Client: My target is an HTH cro/C1-type domain-containing protein, or possibly one domain of it.

Its sequence is: MPRSTGSPPWVVDNRRRVGEQIRAARLRAQLTQEAVANRCEMERPNYVRIERGQASATLDTLFLIANALGVPLADLVR

My starting nanobody is: QVQLQESGGGLVQPGGSLRLSCAASGSISSINVIGWYRQAPGKQREQVATIGSRGKIKYADSVKGRFTISRDNAKNTVYLQMNSLKPEDTAVYYCNAFRRGIFGVGNDSWGQGTQVTVSS

Predicted complex (target, then binder):
Amino acid sequence: MPRSTGSPPWVVDNRRRVGEQIRAARLRAQLTQEAVANRCEMERPNYVRIERGQASATLDTLFLIANALGVPLADLVR
Amino acid sequence: QVQLQESGGGLVQPGGSLRLSCAASGSISSINVIGWYRQAPGKQREQVATIGSRGKIKYADSVKGRFTISRDNAKNTVYLQMNSLKPEDTAVYYCNAFRRGIFGVGNDSWGQGTQVTVSS
């Protein structure tokens, strides 16, 4: 079951916004979802759920994603 | 930053073979992901074959069984052996080295690319 079950709507909205910012940063870096997942040492479906706001990424995972994309985490969460 | 230089591209007939080389200006032993990407005109750049930090090799589904990636750490070089080439393999092939950054900002190095054209 997704860990996002029961989250307040405003949290879900922000999770989706962060996912969209991650996707935008990936496209600017000209990387596929498979390439980013590979850099994060995670499975592609798990990465895709994060981009879609369908998974509650851990802080460690967000640092790995920011690192993989070559941007500060601040750029992904503002 | 490591500098990367691709070589080995060219024109080849369908069913032919090419071997791409990517020479690095420095050590590749500390690189987290190194390998090959390709981009055909009008398409997104796609991952072709990579070697990860623990030696894990990954291939795109479209090239499995036909392409082989390898590396020689002593020569700081990564290779892509491409067999049974098809017209859809036509693209510019790029070498890429990704190293994680200590403070959360990783580093990409890209080569200039080498053209592979598969045509009769």

Where is the site?

Consultant: It spans target helices carrying Glu34, Asn38, Arg39 and Asn67, plus loops including Gln30 to Thr32 and Gly70 to Pro72. Numbering is sequential along each chain, with no antibody scheme. All structures and binding effects here are computed estimates, untested by experiment.

Client: How's binding affected by Gly104Glu/Gly106Asp in the nanobody's CDR3?

Consultant: It isn't, really, in the prediction. Glu104 turns a glancing contact into packing on the target's Ala66, Asn67, Val71 and Pro72. Position 106 loses its backbone hydrogen bonds to target Asn67, but the binder's Asn107 bonds there instead. Gains and losses may cancel, and the starting sequence remains the working design.

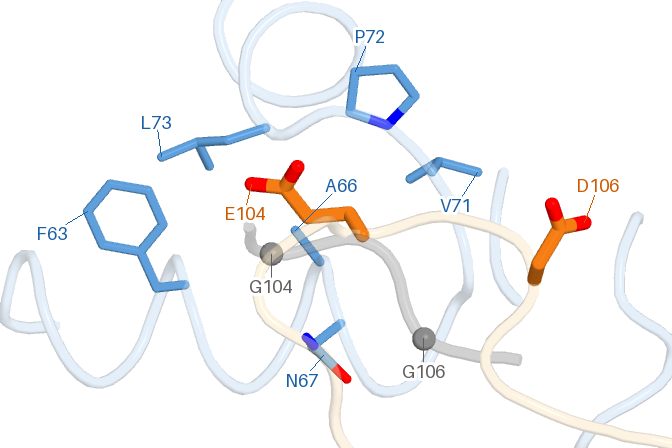
Gly104Glu/Gly106Asp near target Ala66, Asn67, Val71 and Pro72, with old side chains gray, new ones orange and target residues blue. Here and below, any dashes link polar atoms that lie close in one sampled model; the text follows the consensus of the predictions, so the two can differ.

Client: Would Phe98Pro/Asp108Glu, also in CDR3, make the binder better?

Consultant: Probably not; it looks worse. Phe98 lies against the target's Arg39, Asn67 and Ala68, and Asp108 forms a salt bridge with Arg39. The variant has no reliable modeled placement. Proline removes the aromatic face and glutamate shifts the charge outward, so either could be responsible.

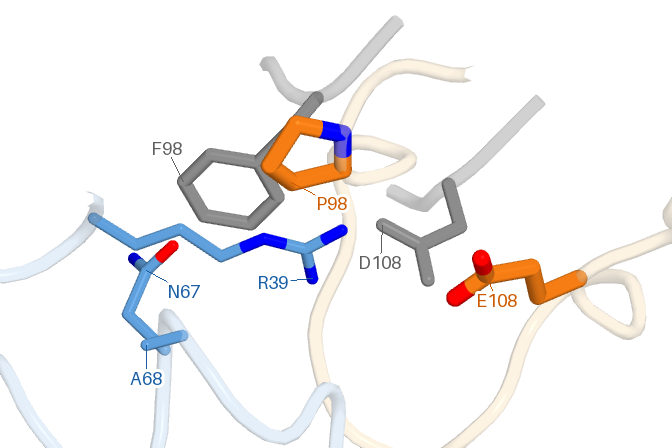
Phe98Pro/Asp108Glu overlaid on the earlier pose, near target Arg39, Asn67 and Ala68.

Client: Will the target be bound less tightly after Val33Leu/Phe98Trp?

Consultant: No, more tightly, by prediction. In CDR1, Leu33 keeps valine's contact with target Arg39 and also reaches Asn38. Trp98 covers the same target residues as phenylalanine with a broader ring. The extra bulk plausibly fills the space around Arg39, and both mutations enter the working design.

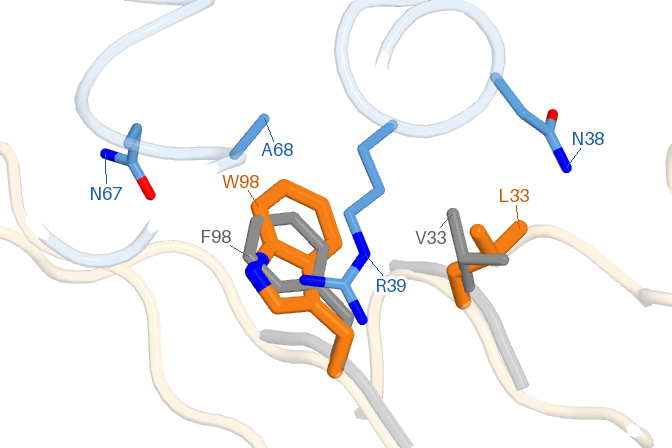
Val33Leu/Phe98Trp beside target Asn38, Arg39, Asn67 and Ala68.

Client: How's binding affected by Lys58Phe/Gly101Ser/Phe103Thr?

Consultant: Positively, the model suggests. In CDR2, Lys58 only grazes target Asn38, whereas Phe58 rests against both Glu34 and Asn38. In CDR3, Ser101 keeps the backbone bond to target Asn67, and position 103 makes no lasting contact either way. Framework Tyr37 and Arg45 gain hydrogen bonds to the target's Arg39 and Ala29 backbone, respectively. The ring is a plausible contributor, though not isolated, and all three mutations carry forward.

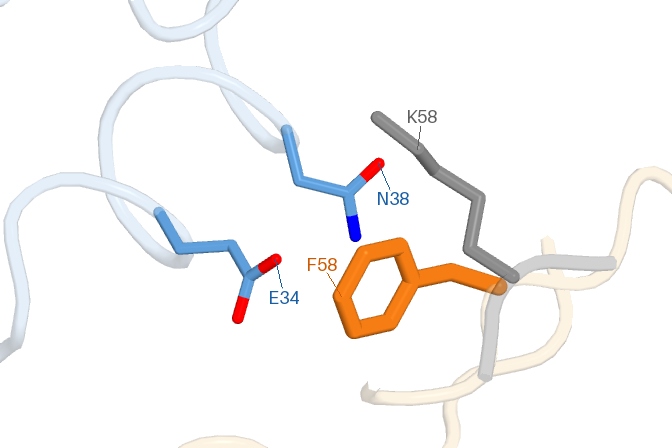
Lys58Phe beside target Glu34 and Asn38.

Client: Would Arg100Tyr/Val105Leu in CDR3 make the binder better?

Consultant: Probably not; it looks worse. Tyr100 touches target Asn67 as arginine does, but Leu105 keeps only Val71 and Pro72 of the target's loop, losing Gly70. The binder's Tyr37 and Gln44 also lose hydrogen bonds, which suggests a shift in how it sits.

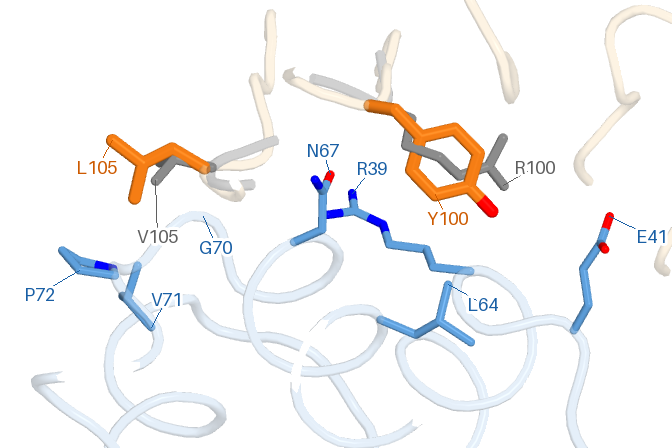
Arg100Tyr/Val105Leu near target Asn67, Gly70, Val71 and Pro72.

Client: Will the target be bound less tightly after Trp98Phe/Val105Pro?

Consultant: Yes, less tightly, in the model. Phe98 still meets target Arg39 and Ala68, adding Asn67, and Pro105 keeps valine's partners. However, the binder's Tyr37 loses its bond to Arg39, and Gly104 bonds differently to Asn67. The smaller ring or a stiffer CDR3 might explain it.

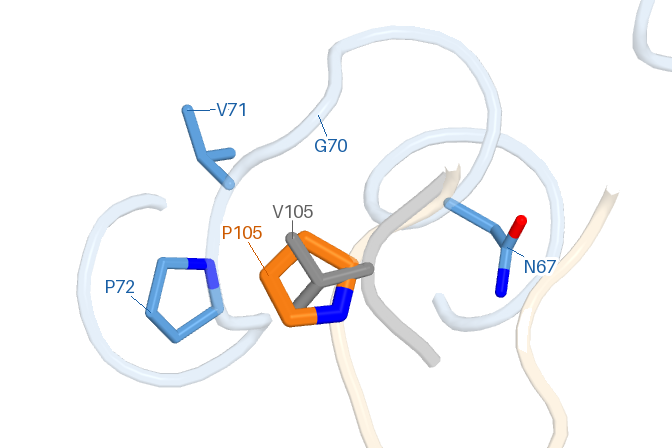
Val105Pro near target Asn67, Gly70, Val71 and Pro72.

Client: How's binding affected by Phe58Thr/Trp98Glu/Gly106His?

Consultant: Negatively, and the predicted drop is large. No convincing complex emerges, so I can only infer from what is removed: the ring on target Glu34 and Asn38, the ring on Arg39 and Ala68, and a glycine whose backbone bonds to Asn67.

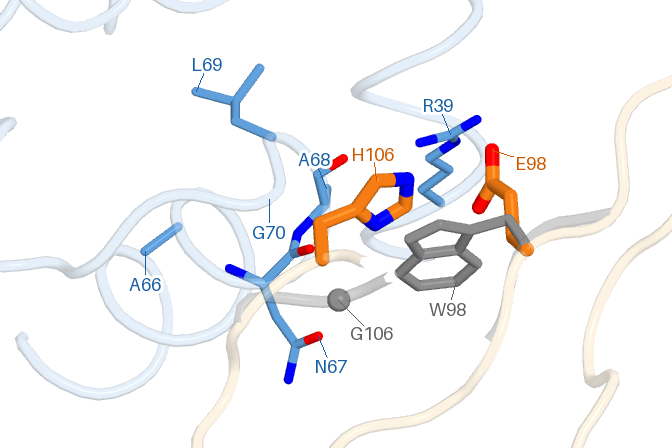
Trp98Glu/Gly106His overlaid on the earlier pose, near target Arg39, Asn67 and Ala68.

Client: Would Arg54Lys/Asn107Thr make the binder better?

Consultant: Probably, yes. Neither position 54 in CDR2 nor 107 in CDR3 touches the target consistently, before or after, so contacts don't explain the predicted gain. Both mutations join the working design.

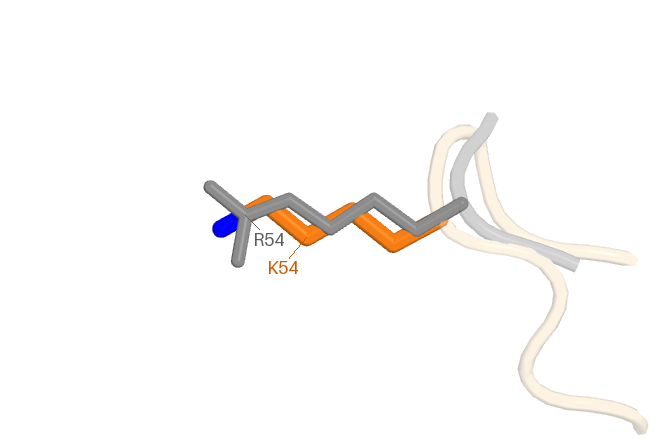
Arg54Lys, with no target residue close enough to draw.

Client: Will the target be bound less tightly after Ile31Phe/Leu33Met in CDR1?

Consultant: Yes, it's expected to be. Position 31 stays off the interface, and Met33 touches target Asn38 and Arg39 as leucine does. Yet the binder's Gln47 stops packing against Asn38, and Thr50 loses its hydrogen bond to it. Flexible methionine may support that arrangement less well.

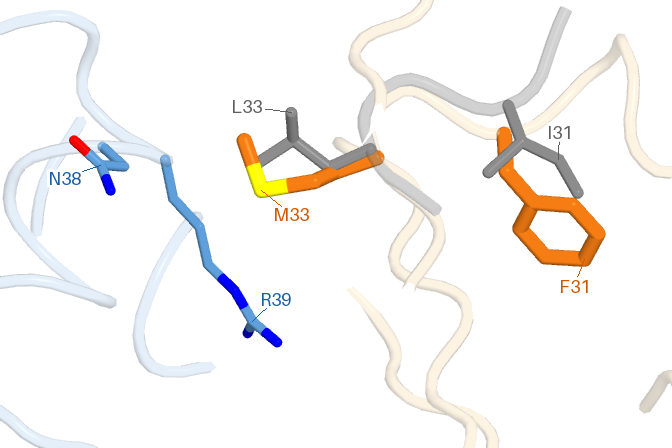
Ile31Phe/Leu33Met, with target Asn38 and Arg39.

Client: How's binding affected by Phe58Thr/Gly106Ala?

Consultant: Very negatively, by prediction. Thr58 loses target Glu34 and only brushes Asn38. Ala106 touches target Asn67 but lacks glycine's backbone bonds to it, and the binder's Gly104 loses its bond there too. Threonine is probably too short, and alanine may restrict the backbone shape those bonds need.

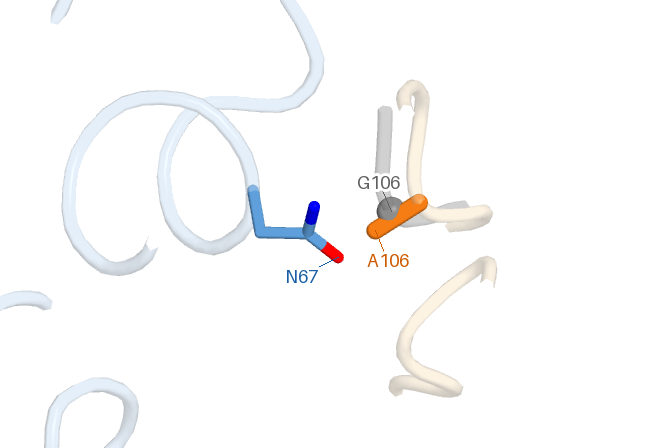
Gly106Ala beside target Asn67.

Client: Would Ile31Phe/Asn32Ser/Arg99Lys make the binder better?

Consultant: Probably, yes. These CDR1 and CDR3 positions have no steady contact with the target in either form, so the predicted gain has no direct interface explanation. All three enter the working design. Ile31Phe has now appeared in both a loss and a gain, which shows why one mutation can't be judged from its group.

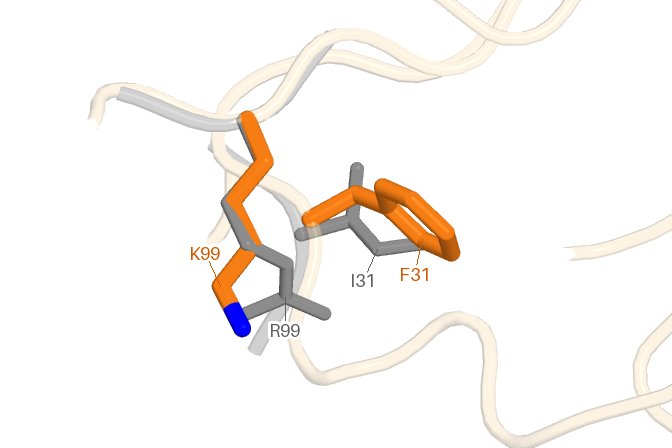
Ile31Phe and Arg99Lys, with no target residue near enough to show.

Client: Will the target be bound less tightly after Phe58Leu/Asn96Ile?

Consultant: Yes, far less tightly, the model says. Leu58 keeps target Asn38 but misses Glu34. At the base of CDR3, Ile96 has no polar side chain to replace asparagine's hydrogen bond to target Arg39. Framework Tyr37, Gln44 and Arg45 lose contacts too, so the disruption seems to spread.

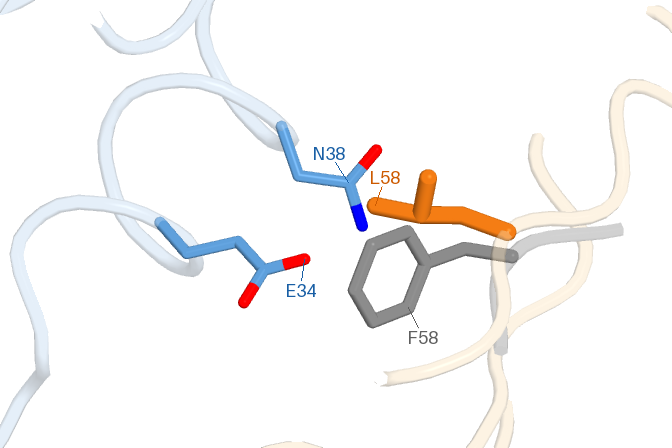
Phe58Leu beside target Glu34 and Asn38.

Client: How's binding affected by Phe58Leu/Arg100Pro/Gly104Glu?

Consultant: Negatively, with a large predicted loss. Leu58 again misses target Glu34, Pro100 gives up arginine's bond to the target's Arg39 backbone, and framework Tyr37 loses its hold on Leu31 and Arg39. Glu104 adds contacts with target Asn67, Pro72 and Leu73, apparently without making up the difference.

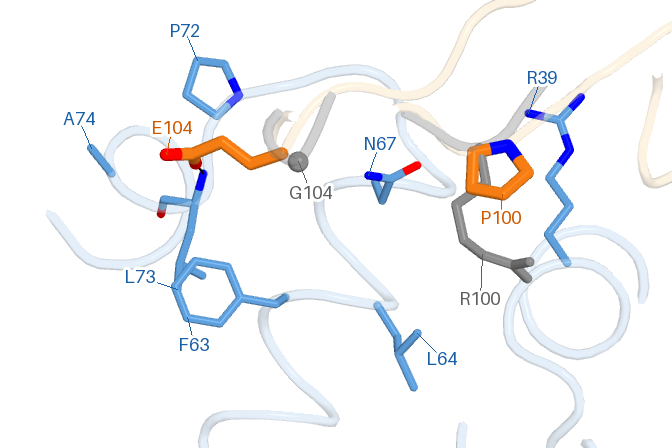
Arg100Pro/Gly104Glu near target Arg39, Asn67, Pro72 and Leu73.

Client: Would Phe58Pro/Ser101Thr/Asp108Ser make the binder better?

Consultant: Probably not; it looks far worse. Pro58 touches target Asn38 but not Glu34, and Thr101 preserves the backbone bond to Asn67. Neutral Ser108 cannot keep the salt bridge to target Arg39, and framework Tyr37 loses its bond there as well. Losing the ring and the charge together is the likely cost.

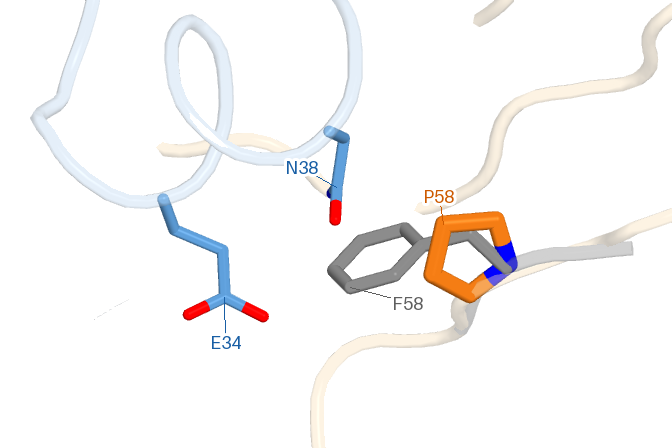
Phe58Pro beside target Glu34 and Asn38.

Client: Will the target be bound less tightly after Trp98Val/Asp108Gln?

Consultant: Yes, the prediction is much weaker binding, with no dependable placement. Valine offers little of tryptophan's surface to target Arg39 and Ala68, and glutamine lacks aspartate's charge. Arginine pairs well with aromatic faces and carboxylates, and this variant plausibly deprives it of both.

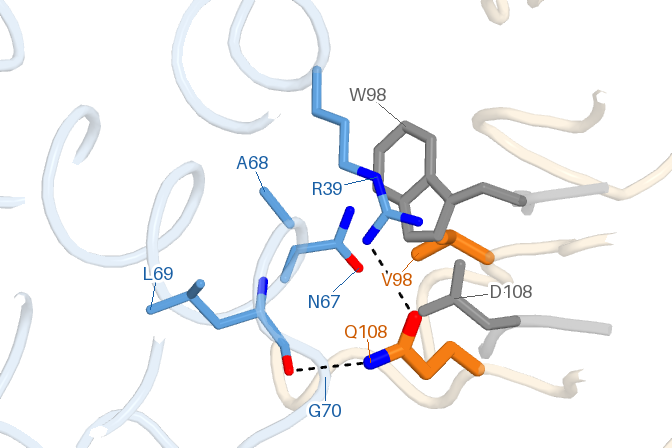
Trp98Val/Asp108Gln overlaid on the earlier pose, near target Arg39, Asn67 and Ala68.

Client: How's binding affected by Leu33His/Thr50Tyr/Trp98Glu?

Consultant: Very negatively, in the model, which settles on no clear arrangement. Leu33 and Trp98 both press on target Arg39, while Thr50 in CDR2 hydrogen bonds to Asn38. The replacements may lose that packing and crowd Asn38. Glutamate could in principle pair with arginine, but neither variant carrying Glu98 shows a benefit.

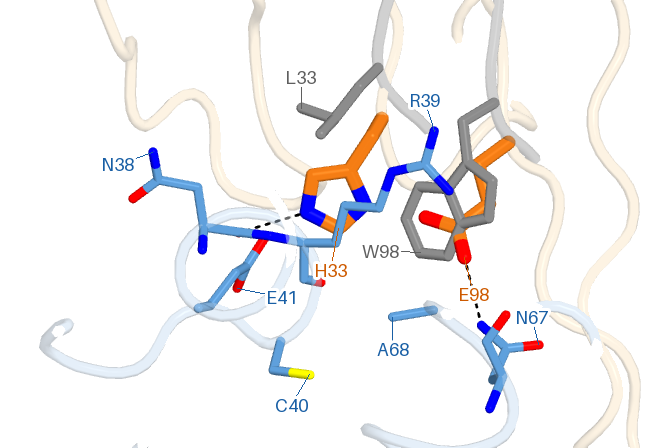
Leu33His and Trp98Glu near target Asn38, Arg39 and Ala68.

Client: Would Arg100Glu/Val105Tyr make the binder better?

Consultant: Probably not; it looks worse. Glu100 loses the bond to the target's Arg39 backbone, whose carbonyl needs a donor that glutamate's side chain can't supply. Tyr105 meets the same target Gly70, Val71 and Pro72 as valine, so its bulk gains no new partner. Framework Arg45 also stops packing against target Gln30.

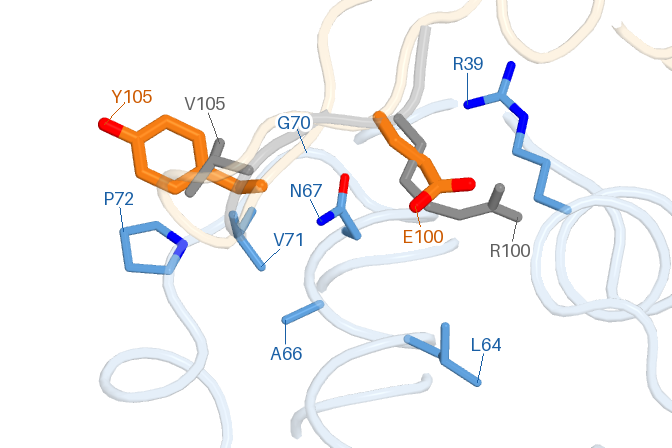
Arg100Glu/Val105Tyr near target Arg39, Asn67, Gly70, Val71 and Pro72.

Client: Which design comes out best?

Consultant: The working design from the Ile31Phe/Asn32Ser/Arg99Lys step. It also carries Val33Leu, Arg54Lys, Lys58Phe, Phe98Trp, Gly101Ser, Phe103Thr and Asn107Thr. It is predicted to bind far better than the start, with a confidently modeled interface.

Its sequence is: QVQLQESGGGLVQPGGSLRLSCAASGSISSFSLIGWYRQAPGKQREQVATIGSKGKIFYADSVKGRFTISRDNAKNTVYLQMNSLKPEDTAVYYCNAWKRSITGVGTDSWGQGTQVTVSS

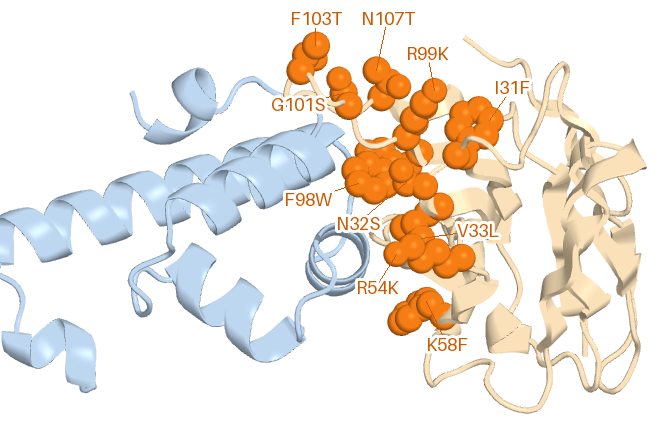
The final complex, with the target pale blue, the binder pale orange and side chains that differ from the start as orange spheres.

Client: So what does this target want from a binder?

Consultant: The predictions favor surrounding target Arg39 with an aromatic ring at binder position 98, preferably tryptophan, leucine at 33, aspartate at 108, and hydrogen bonds from Tyr37, Asn96 and Arg100. Target Asn38 suits polar Gln47 and Thr50, plus Phe58, which also covers Glu34. Target Asn67 is held by the backbone of binder Ser101, Gly104 and Gly106. Compact Val105 fits the target's Gly70 to Pro72 loop, and framework Gln44 and Arg45 bond to the target backbone from Ala29 to Leu31.

They disfavor losing the ring at 58 or 98, or replacing Asn96, Arg100, Val105 or Asp108. Glycine is the safest choice at 106, although aspartate is tolerated alongside Glu104, with Asn107 taking over the bonding. Since mutations always come in groups here, these preferences are inferences from the overall pattern.